The target is a cupin domain-containing protein from Gimesia. The site spans several strands and loops, plus a helical stretch near the C-terminus, and mixes charged side chains with hydrophobic ones.

Target sequence: MDHITRPQEQDEYYFEEGCYILEMSSPDVDPEVSLARARVEPGKRTRFHRLKGTFERYIMLSGTGLVEVGDYEPTEVYPGDVVRIPPDTDQRITNIGEDDLVFLVVCNPHFLRSCYTDSEDLRTSGS

The binder is an antibody Fv, which starts as: VH: EVTLKESGPALVKPTQTLTLTCTFSGFSLNRSGISVGWIRQPPGKALEWLANITGGDLKFYNPSLKNRLTISKDTSKNQVVLTMTNMDPVDTATYYCAREYRSSFDVWGQGTMVTVSS VL: DIQMTQSPSSLSASVGDRVTITCLASEDIKGFLAWYQQKPGKAPKLLIYAADELESGVPSRFSGSGSGTDYTLTISSLQPEDFATYYCQQDVSIYLTFGGGTKVEIK

Backbone model:
Amino acid sequence: MDHITRPQEQDEYYFEEGCYILEMSSPDVDPEVSLARARVEPGKRTRFHRLKGTFERYIMLSGTGLVEVGDYEPTEVYPGDVVRIPPDTDQRITNIGEDDLVFLVVCNPHFLRSCYTDSEDLRTSGS
Amino acid sequence: EVTLKESGPALVKPTQTLTLTCTFSGFSLNRSGISVGWIRQPPGKALEWLANITGGDLKFYNPSLKNRLTISKDTSKNQVVLTMTNMDPVDTATYYCAREYRSSFDVWGQGTMVTVSS
Amino acid sequence: DIQMTQSPSSLSASVGDRVTITCLASEDIKGFLAWYQQKPGKAPKLLIYAADELESGVPSRFSGSGSGTDYTLTISSLQPEDFATYYCQQDVSIYLTFGGGTKVEIK
């Protein structure tokens, strides 16, 4: 059924940014918005990365995270919080709790791997 | 230029509390991806991570030492302070403070040697 | 805790040699690995971050590789200034750990 997606747990995979992803949309059906569930194990964190031309939101479902977005101060996030990340903005999230950190990732337009950039190698002059 | 410098006593007696100060310049602790950490190295031995602190005052400690360690900051003085209780001769080491930028310690202080003996 | 095992613990080599140092993690660290160089009496210096990214100002004879639990630092042609102790460090966890070090000595 095109209007109902039923993600299967066995389709979860590890994504290079440092989290497990369960896709909940596809660009063929949902070109304007993507959904995925992200899961970060206790004490683990994603790499710094950015998405070209893509607005992103994290919707926190469970666990305790530390989120780092652009020039904002690092901030703890809890279930029910929403993190808004503008296009082309460095971002990282860390699981600072003892249980899995689980959140939904919403992108507009739909996430495309070609828009993803690992930004660990984009260093500032030290200021 | 980013710099960090450790200061504190060179000699501590067993059971005393060690207090070390890291004074830094050339960066702001309250930026994403930046923290200050403490690492020690006993003479002739490997590096051992002790603690990190972020600008948001979030603190991480080496689990095997967490009961003995306290890290704090004074951002108005560009300082990070490490306190380690109940010092023992096995804690004799060079103590470094370093800036962690994103995923690695990219700038280190020169280190300060702390000897624990009676 | 994630344990980092370096091998060898020491090696002797000549100027011009290709040197390879191995770092083994107790669990998959997803490429979250740094390499440091430390000369006697000096603080460590960052060489490689994110497993294979060269820090600014580090000579191109240094390279990093690996994935999963197995990582390697390579010096393609050893120079006199490369005699030092090398450390790996994982940062997949907020609880950071270093390897035991590899001392590279002049033959």
């Amino acid at each position: 059924m095109d209007h109902i997606t039923r993600p299967q747990e066995q389709d979860e995979y590890y994504f290079e940014e440092g989290c497990y992803i369960l896709e909940m949309s596809s660009p063929d059906v949902d070109p304007e918005v993507s959904l995925a569930r992200a899961r970060v194990e206790p004490g683990k964190r994603t790499r710094f990365h950015r998405l070209k031309g893509t607005f992103e939101r994290y919707i926190m479902l469970s666990g305790t995270g530390l989120v780092e977005v652009g020039d904002y101060e690092p901030t703890e996030v809890y279930p029910g919080d929403v993190v808004r990340i503008p296009p082309d903005t460095d971002q990282r999230i860390t699981n600072i709790g003892e249980d899995d950190l689980v959140f939904l990732v919403v992108c507009n337009p739909h996430f495309l791997r070609s828009c993803y950039t690992d930004s660990e190698d984009l260093r500032t002059s030290g200021s | 230029e980013v710099t960090l410098k450790e200061s504190g006593p060179a000699l501590v007696k067993p059971t005393q509390t060690l207090t070390l100060t890291c004074t830094f310049s050339g960066f702001s602790l309250n930026r994403s991806g930046i923290s200050v950490g403490w690492i020690r190295q006993p003479p002739g031995k490997a590096l051992e991570w002790l603690a990190n602190i972020t600008g948001g005052d979030l603190k991480f400690y080496n689990p095997s030492l967490k009961n003995r360690l306290t890290i704090s900051k004074d951002t108005s003085k560009n300082q990070v302070v490490l306190t380690m209780t109940n010092m023992d001769p096995v804690d004799t080491a060079t103590y470094y403070c370093a800036r962690e930028y994103r995923s690695s310690f990219d700038v280190w202080g020169q280190g300060t040697m702390v000897t624990v003996s009676s | 805790d994630i344990q980092m095992t370096q091998s060898p613990s020491s090696l002797s080599a000549s100027v011009g040699d290709r040197v390879t140092i191995t770092c083994l993690a107790s669990e998959d660290i997803k490429g979250f690995l740094a390499w440091y160089q430390q000369k006697p009496g000096k603080a460590p210096k960052l060489l490689i971050y994110a497993a294979d990214e060269l820090e600014s100002g580090v000579p191109s004879r240094f390279s990093g590789s690996g994935s999963g639990t197995d990582y390697t630092l390579t010096i393609s042609s050893l120079q006199p200034e490369d005699f030092a102790t090398y450390y790996c460090q994982q940062d997949v966890s907020i609880y950071l750990t270093f390897g035991g070090g590899t001392k590279v000595e002049i033959k």

Numbering runs sequentially along each chain and follows no antibody scheme. Binder residues are marked VH or VL, and unmarked residues belong to the target. Every structure and every effect on binding here is computed rather than measured. Each mutant is built on the best design so far, the current lead, and compared with it.

Do VH R31H and VL V92D together reduce how well the binder holds onto the target?

Result: Yes, the predicted hold is reduced. In the starting design, VH Arg31 in CDR-H1 rests against Ser127 and hydrogen-bonds to its backbone, while VL Val92 in CDR-L3 lies against Lys44. The mutant cannot be placed reliably on the target, and neither edit can be blamed alone. Both are dropped.

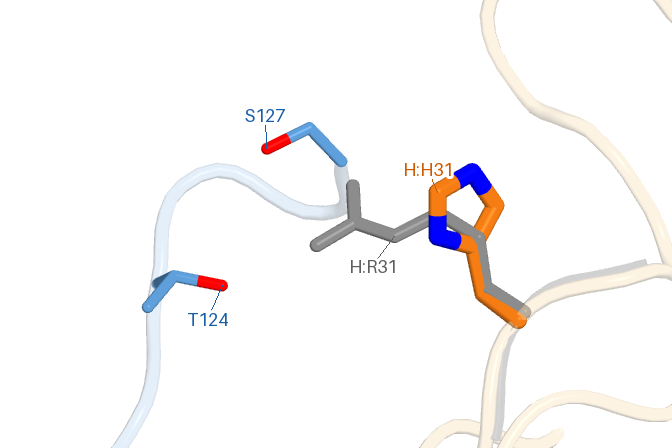
VH R31H is shown near target Thr124 and Ser127, with the old side chain gray, the new one orange and the target's residues blue. Only one of the repeated predictions is pictured each time, with dashes for its possible hydrogen bonds; the text counts only contacts that most of the models share.

True or false: would the VL Y49K mutant outperform the current lead in binding the target?

Result: False, it is predicted to underperform badly. VL Tyr49, a framework residue, leans on Asp121 and Arg123 in the target's helix. With lysine, no dependable binding arrangement emerges. Lysine might seem a partner for Asp121, but it gives up the broad aromatic ring and may be repelled by Arg123. Tyrosine stays.

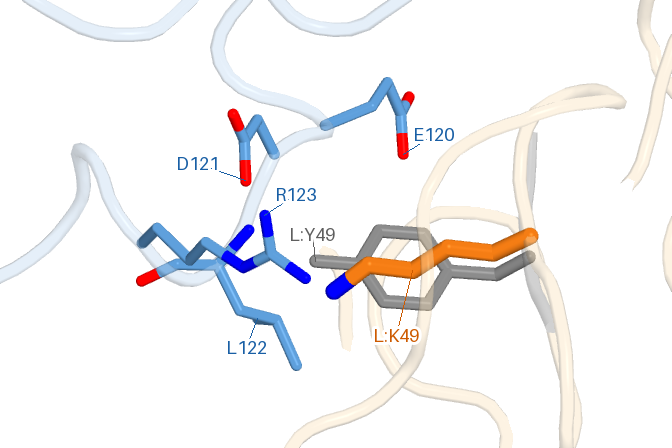
VL Y49K is shown with target Glu120, Asp121, Leu122 and Arg123.

After VH R102T, does the binder bind the target more or less avidly?

Result: Less avidly, according to the prediction. VH Arg102 in CDR-H3 lies against Phe48, forms a salt bridge with Asp90 and hydrogen-bonds to the backbone of Ser119, while its own backbone bonds to Arg92. The mutant's placement is uncertain. Threonine, short and uncharged, probably cannot span these partners, and the edit is set aside.

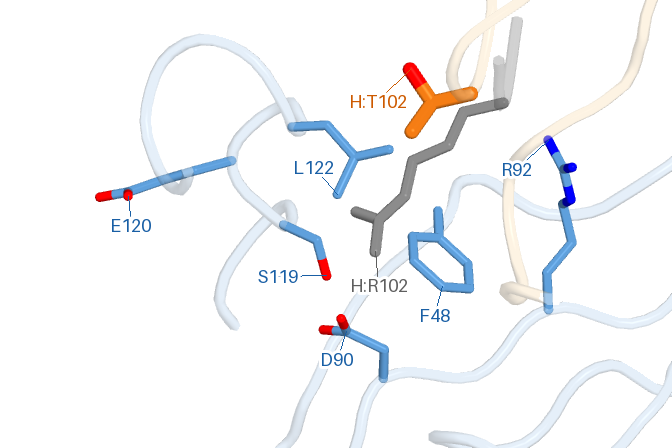
VH R102T is shown among target Phe48, Asp90, Arg92 and Ser119.

Is VH N30M a favourable change for binding the target?

Result: No, it is computed to be unfavourable. VH Asn30 in CDR-H1 touches Glu73, and the methionine mutant yields no trustworthy complex. A small polar amide may suit this acidic loop better than a longer hydrophobic chain. The starting design remains the current lead.

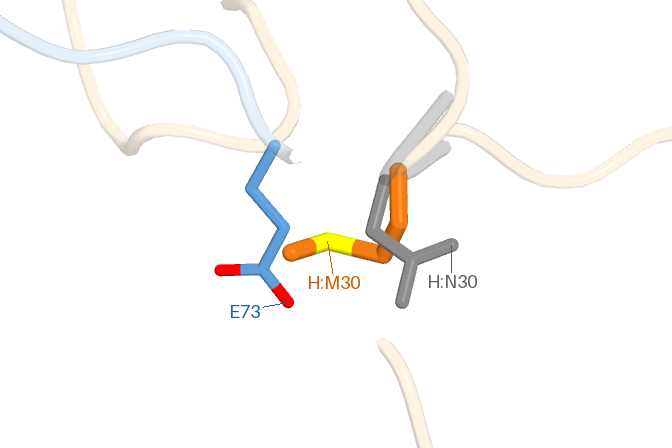
VH N30M is shown beside target Glu73.

Would VL K30H disrupt binding to the target?

Result: No, it enhances predicted binding, and this mutant becomes the current lead. VL Lys30 in CDR-L1 contacts Tyr14 and makes a backbone hydrogen bond to Arg47. Histidine retains only the Tyr14 contact here, but VL Phe32 now reaches Gly18 and VL Tyr49 reaches Glu120. Meanwhile, VH Arg31 lets go of Ser127 and VH Arg99 loses its bond to Gly126. A compact ring against Tyr14 may help VL settle more closely.

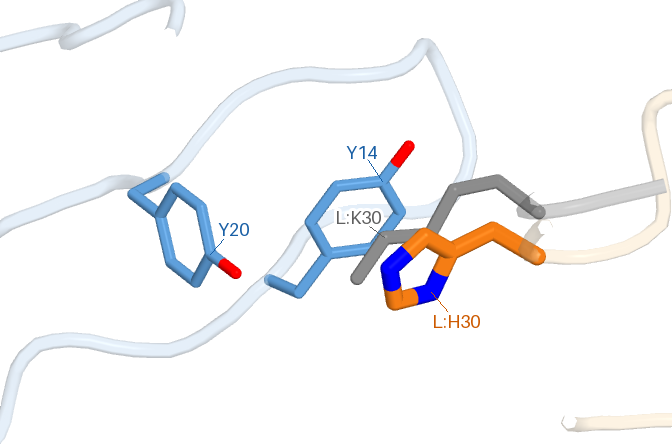
VL K30H is shown with target Tyr14 and Tyr20.

Does combining VL G31I with VL D91G loosen the binder's hold?

Result: Yes, the modelled hold is greatly reduced, and neither edit is kept. The backbone of VL Gly31 in CDR-L1 hydrogen-bonds to Arg47, and VL Asp91 in CDR-L3 forms a salt bridge with Arg45. The mutant finds no convincing fit. Isoleucine could crowd its loop, and glycine removes a complementary charge, but the two effects cannot be separated.

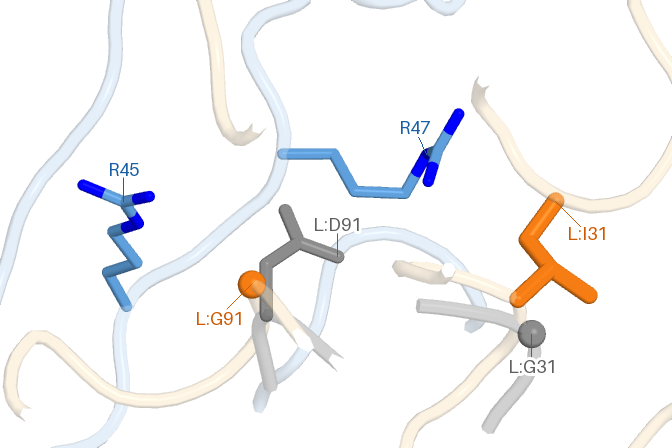
VL D91G and VL G31I are shown with target Arg45 and Arg47.

True or false: would the VL E53K mutant bind better than the current lead?

Result: True, it is expected to bind better, and the edit is carried forward. VL Glu53 in CDR-L2 holds a negative charge close to Asp121. Lysine forms a salt bridge with that aspartate and nestles against both it and Glu120. Turning repulsion into attraction at this acidic patch is the likely reason for the gain.

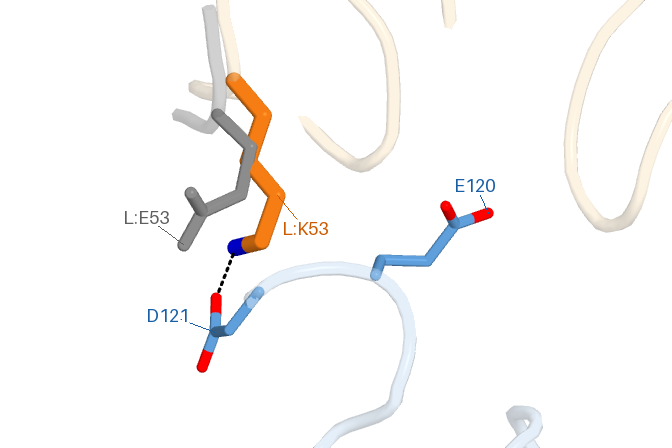
VL E53K is shown with target Glu120 and Asp121.

With VL I94L, is the target bound more or less avidly?

Result: Far less avidly, the prediction suggests, so isoleucine stays. VL Ile94 in CDR-L3 sits against Gly43, and their backbones share a hydrogen bond. Leucine preserves this and also reaches Arg45 and Thr94, but VL Asp91 loses its backbone bond to Arg45 and VH Asn30 leaves Glu73. Different branching may displace the loop, though the contacts do not fully explain so large a drop.

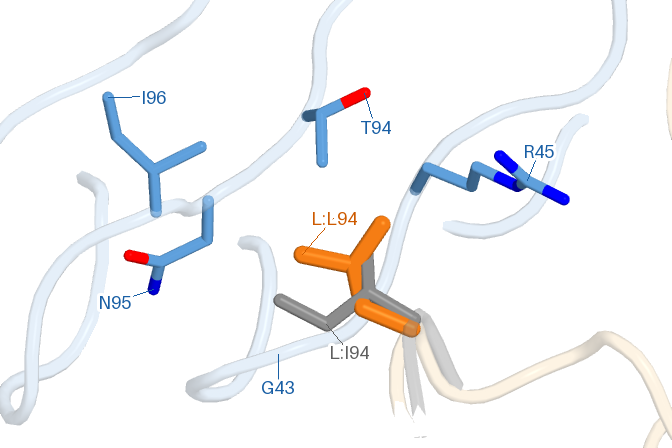
VL I94L is shown with target Gly43, Arg45 and Thr94.

Could VL I94H, at the same position, be a favourable change?

Result: No, it is predicted to be strongly unfavourable and is discarded. Where isoleucine fits against Gly43, histidine introduces a flat, polar ring, and the complex is too uncertain to interpret. Taken with the leucine mutant, this suggests that the position depends on isoleucine's particular shape.

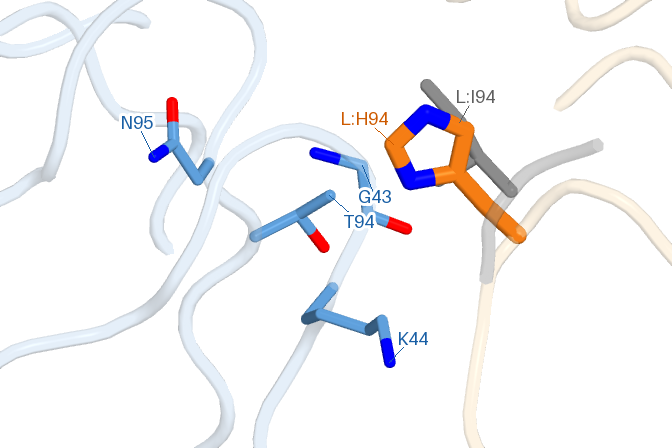
VL I94H is shown with target Gly43, Lys44, Thr94 and Asn95.

Would VH Y101A together with VL D91E disrupt binding?

Result: Yes, modelled binding is severely disrupted. VH Tyr101 in CDR-H3 lies against Arg123 and Gly126 and bonds to the backbone of Thr124, whereas alanine only grazes Thr124. VL Asp91 holds Arg45 by a salt bridge and a backbone bond, whereas glutamate, despite its matching charge, finds no lasting partner.

The binder also shifts. VH Asn30 loses Glu73, VH Ser32 loses Glu68 and Gly70, VL Ile94 gains Arg45 and Thr94, and VL Glu27 approaches the like-charged Glu41. Either edit could be responsible, and both are dropped.

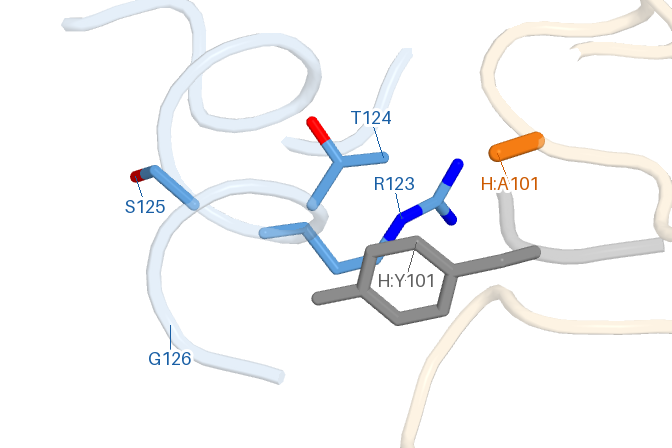
VH Y101A is shown with target Arg123, Thr124, Ser125 and Gly126.

Does VH S32N weaken the hold on the target?

Result: No, the predicted hold is about the same, and the current lead stands. VH Ser32 in CDR-H1 touches Phe48 and Glu68 and hydrogen-bonds to the backbones of Gly70 and Tyr72. Asparagine does likewise and adds Pro74, while VH Asn30 loses Glu73 and VL Asp91 loses its backbone bond to Arg45. The gains and losses may cancel.

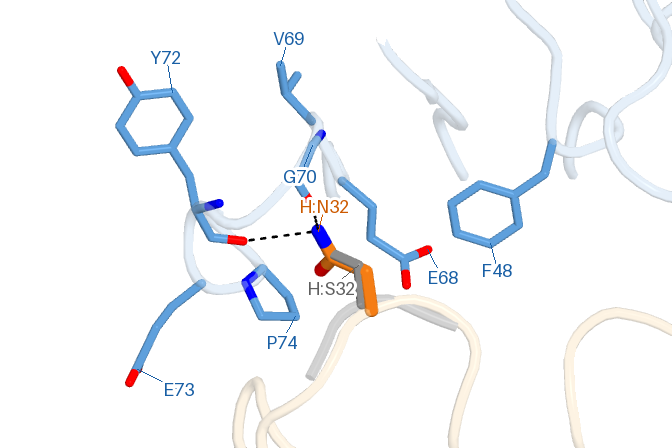
VH S32N is shown with target Phe48, Glu68, Gly70, Tyr72 and Pro74.

True or false: would the VL F32D mutant outperform the current lead?

Result: False, its computed binding falls far short, and the edit is not kept. VL Phe32 in CDR-L1 covers Gly18, Thr46 and Arg47. Aspartate trades this for a salt bridge with Arg47, while VL Tyr49 and VL Lys53 come off Glu120 and VH Ser103 loses its backbone bond there. The charge pair apparently cannot replace the ring's packing.

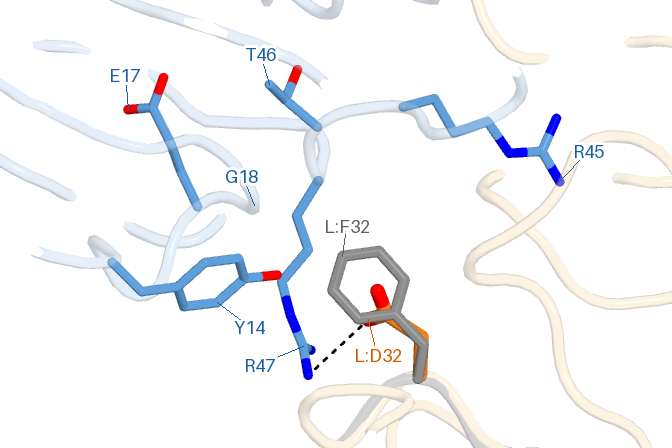
VL F32D is shown with target Gly18, Thr46 and Arg47.

After VH R102K and VL F32E, is binding more or less avid?

Result: Much less avid in the prediction, so both edits are set aside. No credible complex forms to show what becomes of the arginine's contacts around Asp90 or the ring's around Arg47. Lysine keeps the charge but lacks arginine's flat hydrogen-bonding group, and glutamate again puts an acid in place of the ring. Both could contribute, as the single edits at these positions suggest.

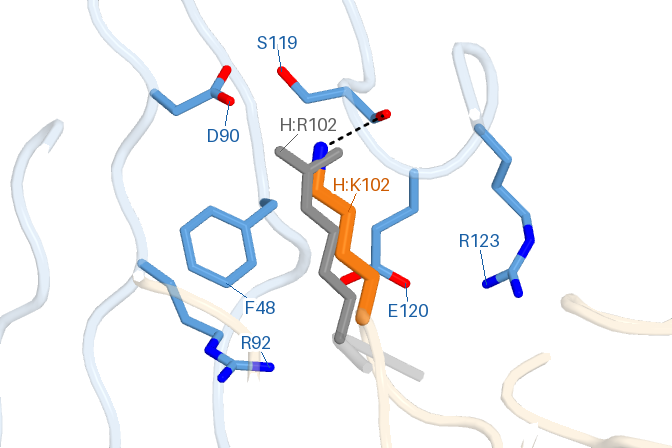
VH R102K is shown with target Phe48, Asp90, Arg92, Ser119 and Glu120.

Is VL F32W a favourable change for binding?

Result: No, it is modelled as highly unfavourable, and phenylalanine stays. Tryptophan keeps the contact with Arg47 but loses Gly18 and Thr46. VH Asn30 also parts from Glu73, and VL Asp91 loses its backbone bond to Arg45. Since a larger ring and the acids all fare poorly, this spot probably needs phenylalanine's size as well as its nonpolar face.

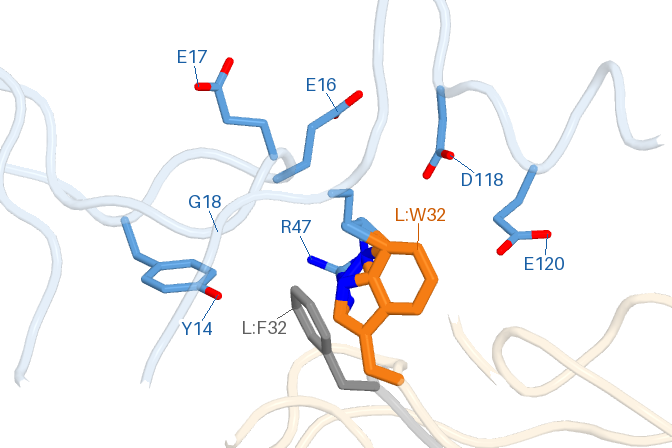
VL F32W is shown with target Tyr14, Glu17, Gly18 and Arg47.

Would VH L58I disturb binding to the target?

Result: No, it improves predicted binding and joins the current lead. VH Leu58 in CDR-H2 contacts Leu66 and Ile96, while isoleucine contacts Leu66 and Glu76. VH Ser32 exchanges its bond to the Gly70 backbone for one to that of Val69, and gains a backbone-to-backbone bond with Tyr72. Branching nearer the main chain may let both VH loops seat better.

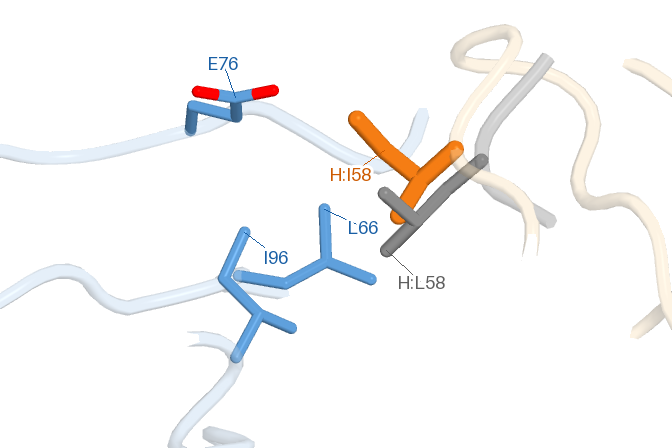
VH L58I is shown with target Leu66, Glu76 and Ile96.

Do VH T54L and VH R99F together reduce the binder's hold?

Result: No, the predicted hold becomes firmer, and both are kept. VH Thr54 in CDR-H2 only brushes Leu66 and Pro74, whereas leucine settles onto Pro74. VH Arg99 in CDR-H3 bonds to the Gly126 backbone again in the current lead, but phenylalanine makes no consistent target contact. VH Ser103 gains a hydrogen bond to Arg123, and VL Phe32 reaches Arg45. Better hydrophobic packing or a reseated CDR-H3 could explain the gain, but neither edit is tested alone.

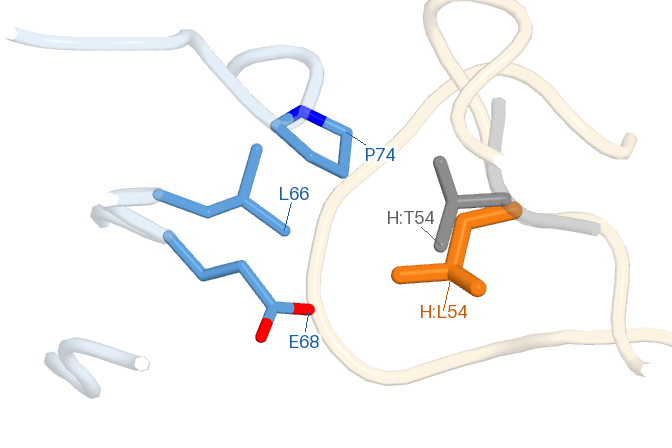
VH T54L is shown with target Leu66, Glu68 and Pro74.

The best design of the series carries VL K30H and E53K with VH T54L, L58I and R99F. It ranks far above the start in predicted binding, and its interface is modelled with confidence.

Its sequence is: VH: EVTLKESGPALVKPTQTLTLTCTFSGFSLNRSGISVGWIRQPPGKALEWLANILGGDIKFYNPSLKNRLTISKDTSKNQVVLTMTNMDPVDTATYYCAFEYRSSFDVWGQGTMVTVSS VL: DIQMTQSPSSLSASVGDRVTITCLASEDIHGFLAWYQQKPGKAPKLLIYAADKLESGVPSRFSGSGSGTDYTLTISSLQPEDFATYYCQQDVSIYLTFGGGTKVEIK

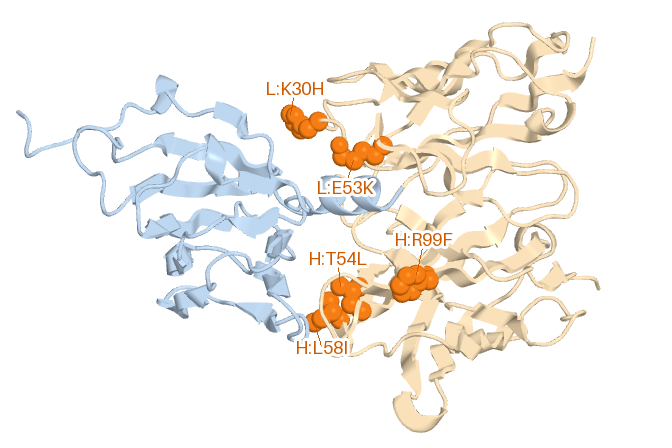
The whole final complex is shown with the target pale blue, the binder pale orange and the side chains that differ from the start as orange spheres.

What, then, does this target want from a binder? The predictions favour arginine at VH 102, reaching Phe48, Asp90 and Ser119, with VH Tyr101, Ser103, Ser104 and Asp106 gathered around the target's Arg123. Along the same helix, they favour tyrosine at VL 49 and a positive charge at VL 53, facing Asp121.

Around Tyr14 and the loop from Gly43 to Arg47, they prefer histidine at VL 30, phenylalanine at VL 32 and isoleucine at VL 94. Near Leu66 and Pro74, they prefer isoleucine at VH 58 and accept either serine or asparagine at VH 32 to bond to the target's backbone. Leucine at VH 54 and phenylalanine at VH 99 are supported only as a pair, and the case for keeping VL Gly31, VL Asp91 and VH Tyr101 also rests on paired edits.

The predictions argue against placing an acid beside Asp121, replacing the contacting VL rings with charges, or shortening VH Arg102. Even similar side chains are best avoided at VL 32 and VL 94, where shape appears to matter as much as chemical class.